# Reshaping a Nanobody Surface for a PilZ Domain, One Substitution at a Time

The target is a PilZ domain-containing protein from Geobacteraceae: MHGKKRSDQRFTLLSKGRMDINGAHYNCLVDNISTIGALIEVTASEQKHISVGETGILNTVLLSPVKFLCKVVRINLNQVGLQFVGN

The starting design is a nanobody, numbered here sequentially from its first residue: QVQLQESGGGLVQAGGSLRLSCAASGRTSSIIVTGWFRKAPGKEREFVAAILSIGGRTYYADSVKGRFAFSRDNAKNTVYLQMNSLKPEDTAVYYCVATGSDIVLIRDEGWYEYWGQGTQVTVSS

Predicted starting complex, target first:
Amino acid sequence: MHGKKRSDQRFTLLSKGRMDINGAHYNCLVDNISTIGALIEVTASEQKHISVGETGILNTVLLSPVKFLCKVVRINLNQVGLQFVGN
Amino acid sequence: QVQLQESGGGLVQAGGSLRLSCAASGRTSSIIVTGWFRKAPGKEREFVAAILSIGGRTYYADSVKGRFAFSRDNAKNTVYLQMNSLKPEDTAVYYCVATGSDIVLIRDEGWYEYWGQGTQVTVSS
């Protein structure tokens, strides 16, 4: 439980993203990405159309454009928690 | 293509408050983050705070958490830094910064494209 709850604030990376769920596209900012998931920020209007348990594709930029298959696991205000799935 | 103009700096006694403003003009729709850095005499420029263009999440340097509060007025393309419980150590030139890049290290000054001219904040004991 230690360490994993906190990111290193000195290296807080923000990137542009797009979350694709069931043919709908949601612009977002990716502000906490790891090997297992990501935290994204969406608008209030977009958040209304996203539900926990939905599966989609996160498109973002790290060193180059990347895509992650992911499941929505948490929603809190404008923050959406994503768990990467590969299998 | 983005211009930033700071205001609200000045002289204040320790324990006092100031509110800094940063008005953005130009191609402001491309901005993903707006923030503040400060430069004190004899010190490196350091991160103070940032606010995201989507969702409004805020970030703070540890030295200002609980004392400074960042907010945004989208109708005016203006962000505000409310600075409370000011200390002599907060004396610095404060720079408004922004970027529209696809990726940014929020706390690293080298990743910000746009810089204001700076506004002086002086906290006397």

Both the structures and the binding outcomes below are computed from models of the two proteins together; none of them has been measured.

## 1. Y59E and G100A

This variant makes two substitutions, Y59E in CDR2 and G100A in CDR3, and together they are predicted to be harmless: the modelled interaction is about as strong as before. In the starting design, the binder's Y59 rests against the target's T12 and hydrogen-bonds to the target's D31. E59 keeps the T12 contact and bonds to T12 instead of D31, plausibly because two negative charges make poor partners. At position 100, the backbone hydrogen bond to the target's K16 survives the added methyl group. Small contacts from V33 to L14 and from R107 to Q9 disappear without visible cost. The starting design remains the current lead.

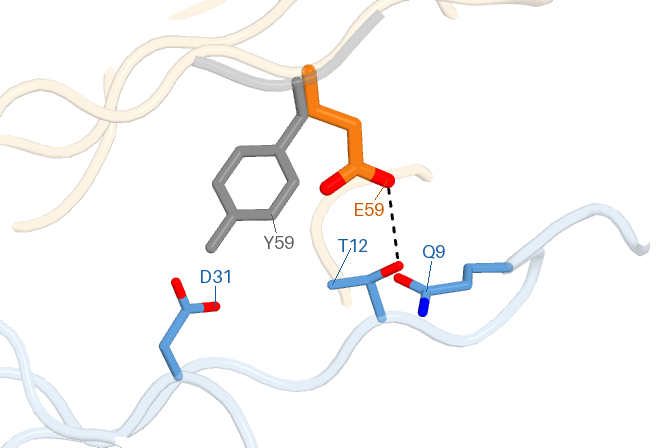
Close-up of Y59E, with the old side chain in gray, the new one in orange and target residues Q9, T12 and D31 in blue. These views use one predicted model apiece and draw its polar contacts as dashes; the text follows the consensus of the predictions, so the two can differ.

## 2. S101A

S101A, in CDR3, changes almost nothing in the predicted binding. The binder's S101 only grazes the target's K16, and so does A101. Nearby, I103 trades a contact with the target's S15 for one with V61. The serine hydroxyl makes no hydrogen bond in the model, so removing it probably gives up little. The current lead stays as it was.

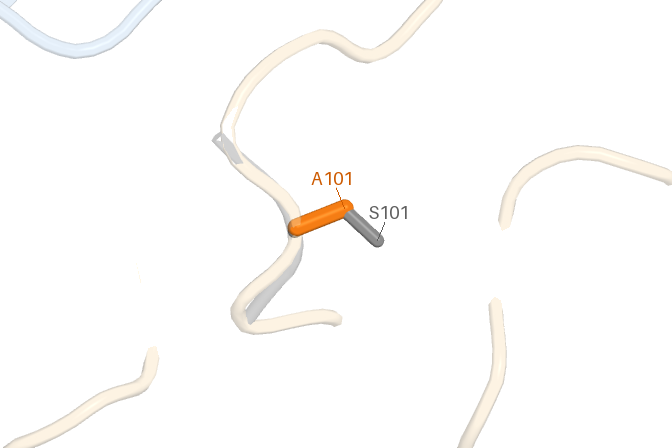
Close-up of S101A, where no target residue lies near enough to be drawn.

## 3. Y59H and L105R

Here Y59H in CDR2 is paired with L105R in CDR3, and the modelled interaction gets stronger. H59 keeps the hydrogen bond to the target's D31 but gives up the tyrosine's contact with T12. R105 still lies against the target's L13, as L105 did; the long aliphatic part of an arginine can do that while its charged end stays in water. That may help, but the two changes arrive together, so neither can be credited alone. This variant becomes the current lead, carrying H59 and R105 forward.

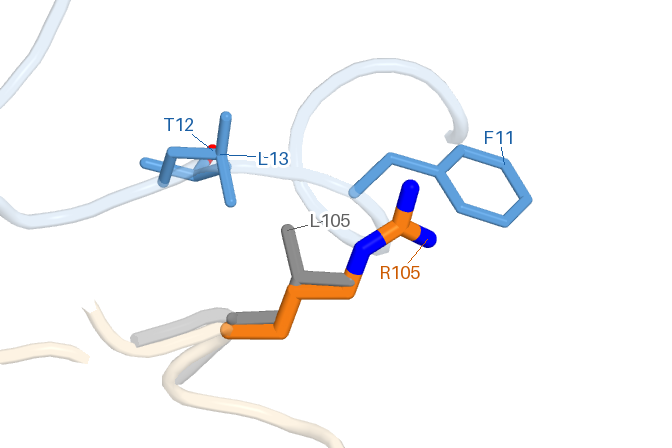
Close-up of L105R beside target residues F11, T12 and L13.

## 4. I32F

I32F, in CDR1, is predicted to be very harmful. In the current lead, the binder's I32 sits in a greasy patch formed by the target's L14 and L29 and the aliphatic part of K16. With phenylalanine, the model no longer settles on a trustworthy arrangement of the two proteins. Both side chains are hydrophobic, so the likelier problem is size and shape: a flat aromatic ring may not fit where a compact branched side chain does. The current lead is unchanged.

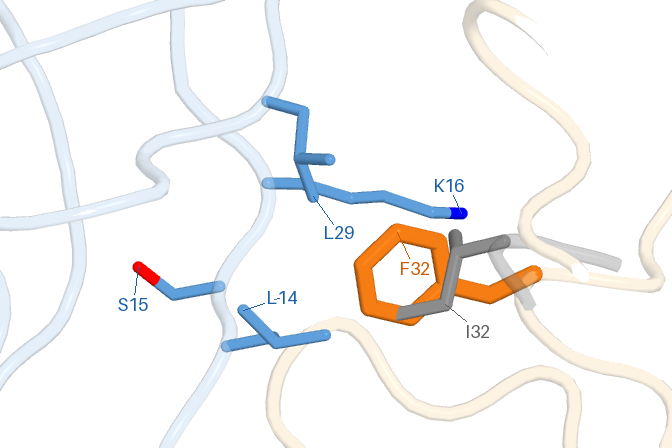
Close-up of I32F beside target residues L14, S15, K16 and L29.

## 5. S101R

S101R places a large, positively charged side chain in CDR3, and the predicted binding holds level. Like S101 before it, R101 makes only marginal contact with the target's K16. Arginine and lysine carry the same charge, so no attraction is expected between them, and the new side chain finds no other partner in the model. The current lead keeps its serine.

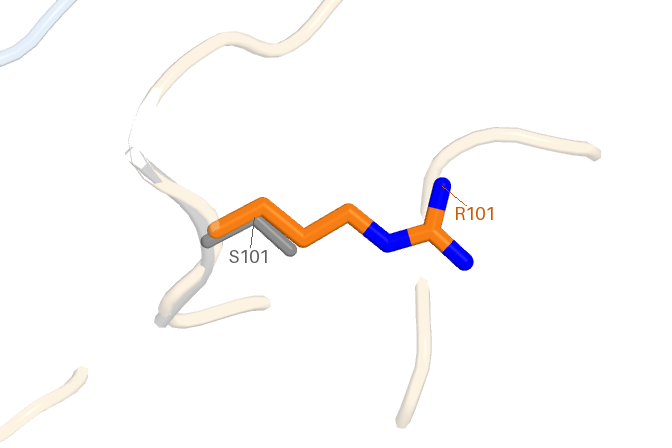
Close-up of S101R, where no target residue lies near enough to be drawn.

## 6. R107Y

R107Y, toward the end of the CDR3 contact region, is predicted to be harmless. The binder's R107 touches the target's Q9 and R10, and its side chain hydrogen-bonds to the backbone of Q9. Y107 loses all of that and leans on the target's T12 instead, while R105 loses its contact with L13. One set of modest contacts seems to stand in for another. The current lead does not change.

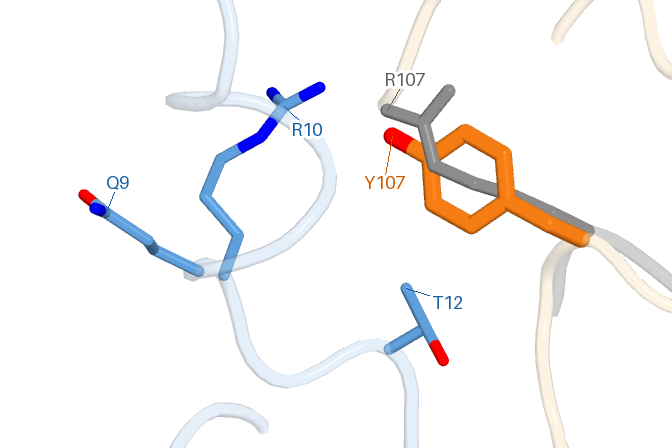
Close-up of R107Y beside target residues Q9, R10 and T12.

## 7. L52V and D102A

This variant combines L52V in CDR2 with D102A in CDR3, and the predicted interaction becomes far weaker. The binder's L52 reaches the target's L14, L29, D31 and E41. D102 pairs with the target's K16 twice over, backbone to backbone and through a salt bridge. After the substitutions, the model has no reliable pose to offer. Alanine cannot form the salt bridge and valine is shorter than leucine, so either change could contribute, and this pair cannot separate them. The current lead stands.

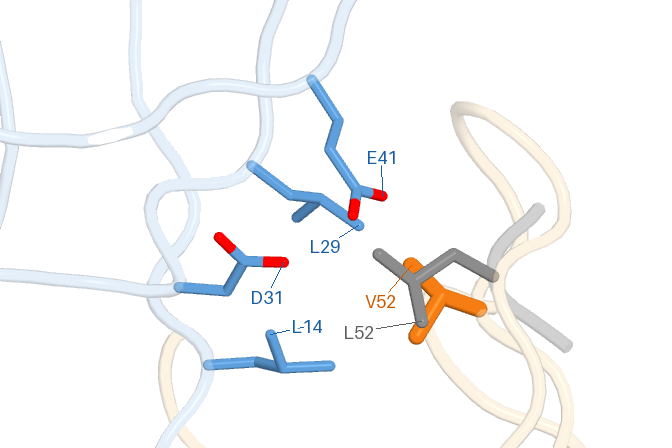
Close-up of L52V beside target residues L14, L29, D31 and E41.

## 8. G100T

G100T, in CDR3, leaves the predicted binding essentially where it was. G100 offers a backbone hydrogen bond to the target's K16; T100 loses it and merely brushes that lysine. Contacts from I32 to L14 and from R105 to L13 also vanish. On contacts alone one might expect a penalty, and the model does not show why there is none. The current lead keeps G100.

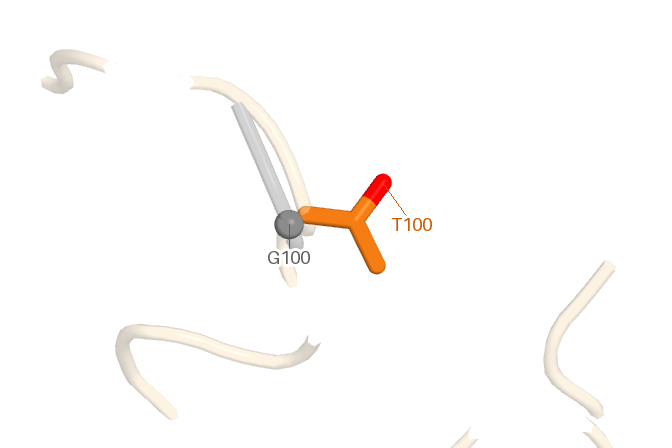
Close-up of G100T, where no target residue lies near enough to be drawn.

## 9. G55D

G55D, at the tip of CDR2, is predicted to be very harmful. The binder's G55 lies close to the target's E41, V42 and N78 but makes only slight contact with them. With aspartate there, the confident pose is gone. Glycine has no side chain, so any replacement adds bulk in this tight spot, and aspartate also brings a negative charge toward the negative E41. The current lead is retained.

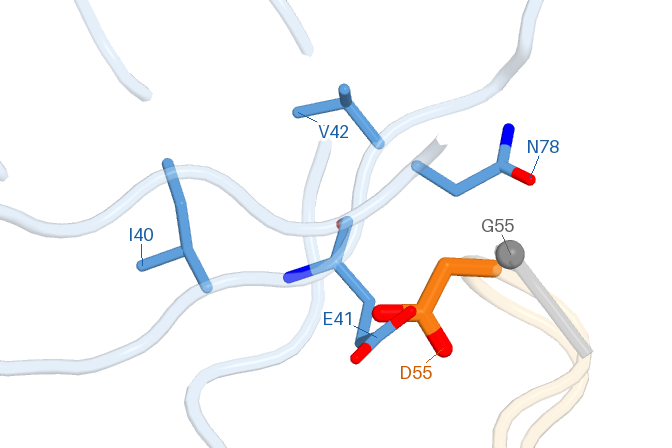
Close-up of G55D, laid onto the earlier design's pose, beside target residues I40, E41, V42 and N78.

## 10. V33A and R105N

V33A in CDR1 and R105N in CDR3 are made together, and the modelled interaction gets weaker. A33 hardly reaches the target's L14, which V33 had covered. N105 is only loosely near F11, T12 and L13, where R105 had rested on L13. The backbone bond from G100 to K16 is lost too, and R107 swaps its bond to the Q9 backbone for one to T12, ending up near the like-charged R10 of the target. Both new side chains are smaller, which probably leaves the surface less well covered, but the pair does not show which matters more. The current lead stays.

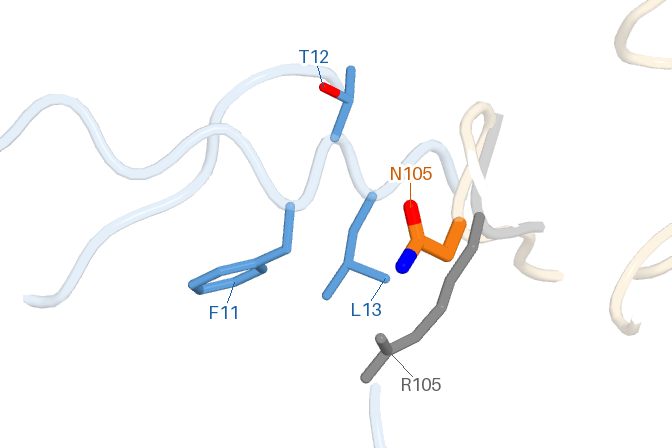
Close-up of R105N beside target residues F11, T12 and L13.

## 11. G55P and V104F

G55P in CDR2 joins V104F in CDR3, and the predicted interaction is much weaker. The binder's V104 lies in the middle of the CDR3 contact, pairing backbone to backbone with the target's L14 and covering its side chain. G55 is the glycine near E41, V42 and N78. The variant yields no dependable pose. Both substitutions add bulk where the surfaces are close, which may be the trouble, though their effects cannot be told apart. The current lead is kept.

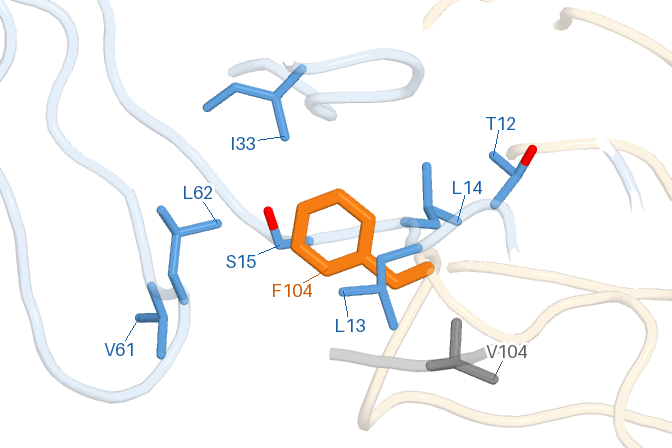
Close-up of V104F, laid onto the earlier design's pose, beside target residues T12, L13, L14, S15, I33, V61 and L62.

## 12. L52V and G55T

Two CDR2 substitutions, L52V and G55T, are predicted to be very harmful in combination. L52 covers the target's L14 and L29 and reaches D31 and E41, while G55 sits near E41, V42 and N78. Once again the model loses its confident pose. Valine offers less hydrophobic surface than leucine, and threonine adds a branched side chain where there was none; either could be responsible. The current lead remains.

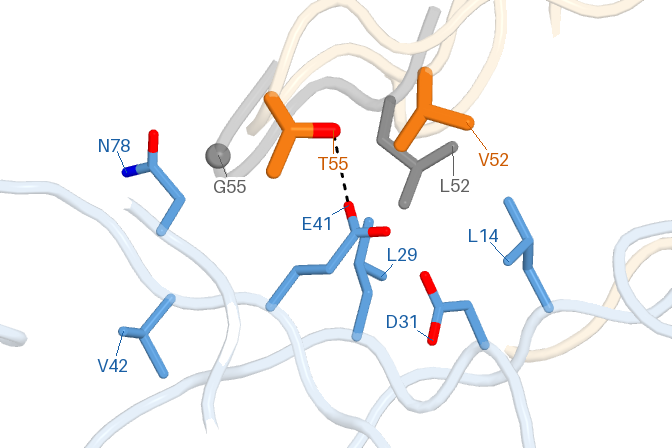
Close-up of L52V and G55T beside target residues L14, L29, D31, E41, V42 and N78.

## 13. R57G and H59Y

This CDR2 variant pairs R57G with H59Y, the latter restoring the starting tyrosine, and the modelled interaction weakens. The binder's R57 forms a salt bridge with the target's D31 and lies against E41; G57 can do neither, and only skims E41. Y59 keeps the hydrogen bond to D31 and adds some contact with it. The lost positive charge next to two acidic target residues is the clearest deficit, although the change at 59 cannot be ruled out. The current lead keeps R57 and H59.

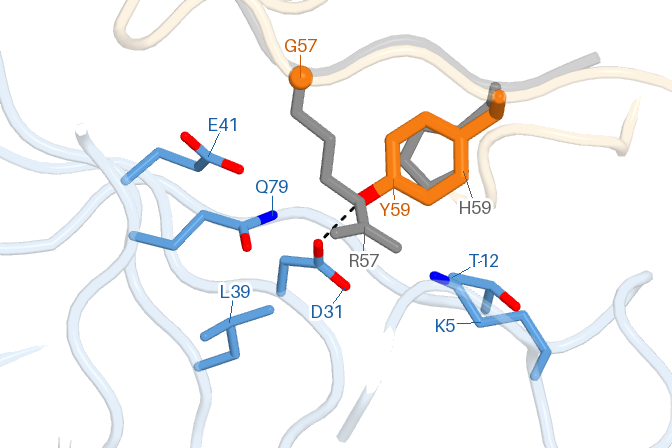
Close-up of H59Y and R57G beside target residues K5, T12, D31, L39, E41 and Q79.

## 14. I103N

I103N, in CDR3, strengthens the modelled interaction. The binder's I103 makes hydrophobic contact with the target's L13, S15 and L62. N103 instead hydrogen-bonds to S15 and, through its side chain, to the backbone of V61. Isoleucine's side chain cannot hydrogen-bond, so asparagine probably suits the polar groups here better. Elsewhere, R57 now forms its salt bridge with E41 and a hydrogen bond with Q79, and I54 reaches N27; contacts from V33 to L14, H59 to D31 and R105 to L13 are lost. The variant becomes the current lead, with N103 carried forward.

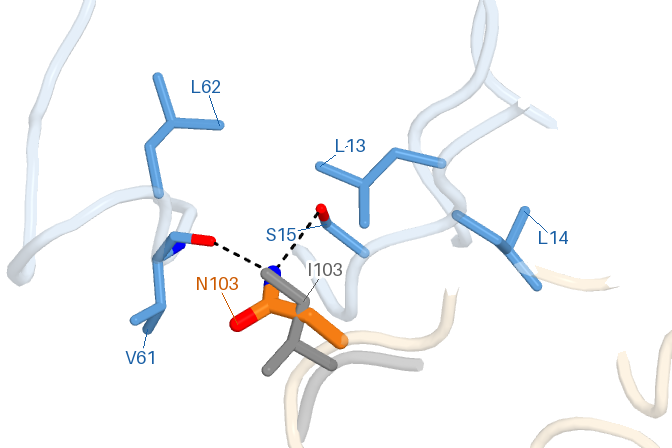
Close-up of I103N beside target residues L13, L14, S15, V61 and L62.

## 15. G100Q

G100Q, in CDR3, is predicted to be helpful. The backbone hydrogen bond from position 100 to the target's K16 is present both before and after, and the glutamine side chain gains no listed contact of its own. The contacts therefore do not explain the improvement. Q100 joins the current lead.

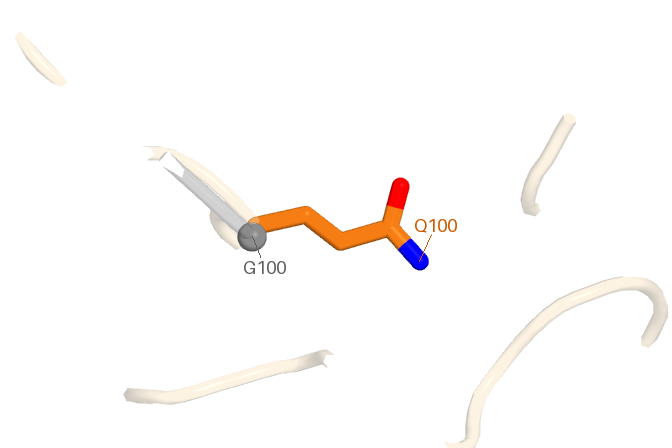
Close-up of G100Q, where no target residue lies near enough to be drawn.

## 16. G55E and D102E

G55E in CDR2 and D102E in CDR3 together make the predicted interaction far weaker. D102 holds the target's K16 by backbone pairing and a salt bridge, and also touches V61. Glutamate keeps the negative charge but is longer, while E55 brings a negative charge close to the target's E41. No confident pose survives, and the blame cannot be divided between the two. The current lead is unchanged.

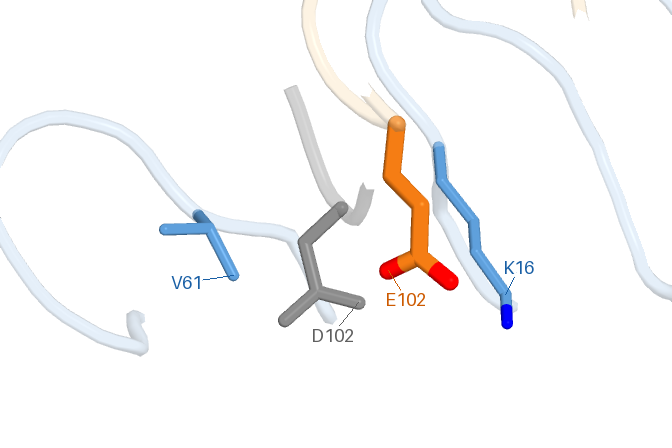
Close-up of D102E beside target residues K16 and V61.

## 17. R107Y

R107Y returns, now on the improved background, and again the predicted binding barely moves. R107 lies against the target's Q9 and R10; Y107 keeps only the R10 contact. A tyrosine can cover part of this surface without a charge, which may be why the exchange is tolerated. The current lead keeps its arginine.

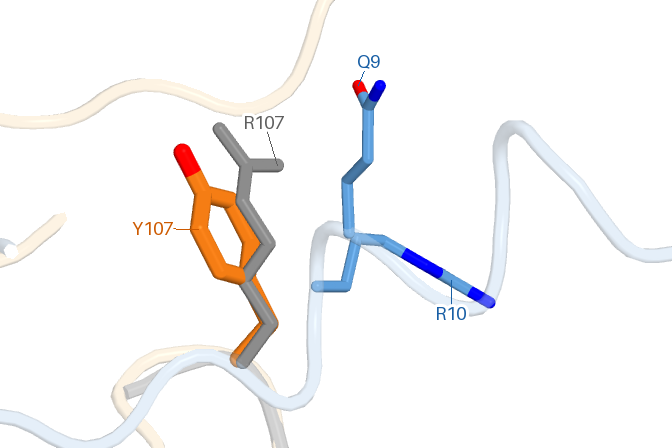
Close-up of R107Y beside target residues Q9 and R10.

## 18. D102I and R107K

D102I and R107K, both in CDR3, are predicted to be very harmful together. I102 preserves the backbone pairing with the target's K16 and the contact with V61, but the salt bridge is gone. K107 still touches Q9 and loses R10. Losing the negative charge opposite K16 is the likelier cause, since position 107 has tolerated a tyrosine, but R107K is not tested alone. The current lead stays in place.

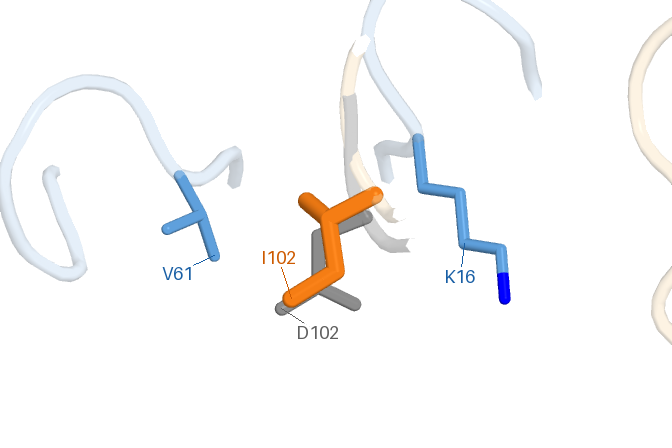
Close-up of D102I beside target residues K16 and V61.

## 19. G55S

G55S, in CDR2, weakens the modelled interaction. Where G55 barely met the target, S55 hydrogen-bonds to E41 and lies against E41 and N78. The extra contacts bring no predicted benefit; even this small side chain may crowd the spot. The current lead keeps its glycine.

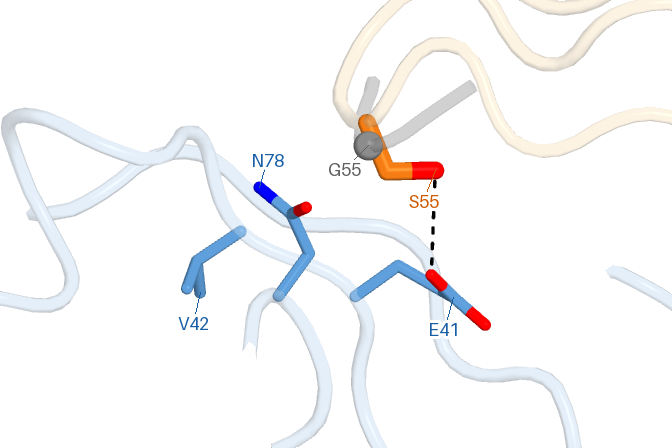
Close-up of G55S beside target residues E41, V42 and N78.

## The overall best

The best design is the variant from trial 15, which carries Y59H, G100Q, I103N and L105R. Its predicted binding is far stronger than that of the starting design, and its modelled interface is held with moderate confidence.

The final design: QVQLQESGGGLVQAGGSLRLSCAASGRTSSIIVTGWFRKAPGKEREFVAAILSIGGRTHYADSVKGRFAFSRDNAKNTVYLQMNSLKPEDTAVYYCVATQSDNVRIRDEGWYEYWGQGTQVTVSS

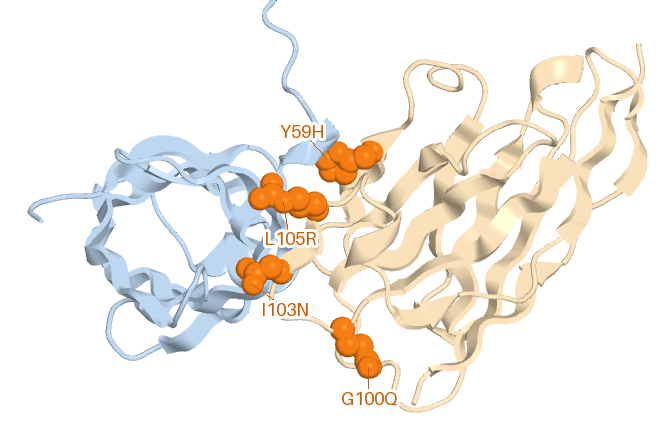
The whole final complex, with the target in pale blue, the binder in pale orange and the side chains that differ from the start as orange spheres.

## What this target wants from a binder

The predictions favor a CDR3 that runs along the target's L13 to K16 stretch, with D102 and V104 pairing backbone to backbone with K16 and L14. At 102, they favor an aspartate facing K16. Alanine, glutamate and isoleucine all appear in much weaker variants, though always beside a second substitution. Backbone pairing alone seems insufficient, since it persists with isoleucine.

At 103, a small polar side chain that can hydrogen-bond to S15 and the V61 backbone is favored over a greasy one, and this result comes from a single substitution. Arginine at 105 and histidine at 59 entered together, so their separate value is uncertain. At 100, glutamine is favored for reasons the contacts do not reveal, while threonine is neutral.

The hydrophobic patch around L14 and L29 calls for compact aliphatic side chains. Isoleucine at 32 is clearly preferred to phenylalanine; leucine at 52 and valine at 104 look worth keeping, but were changed only in company. A positive charge at 57 suits the acidic D31 and E41, with the same caveat.

The firmest warning concerns position 55. Aspartate and serine are each unfavorable alone, and proline, threonine and glutamate appear only in much weaker pairs, so the predictions favor leaving glycine there, even when a replacement seems to gain contacts. Positions 101 and 107 are more forgiving: alanine or arginine at 101, and tyrosine at 107, change little, which makes them reasonable places to adjust other properties.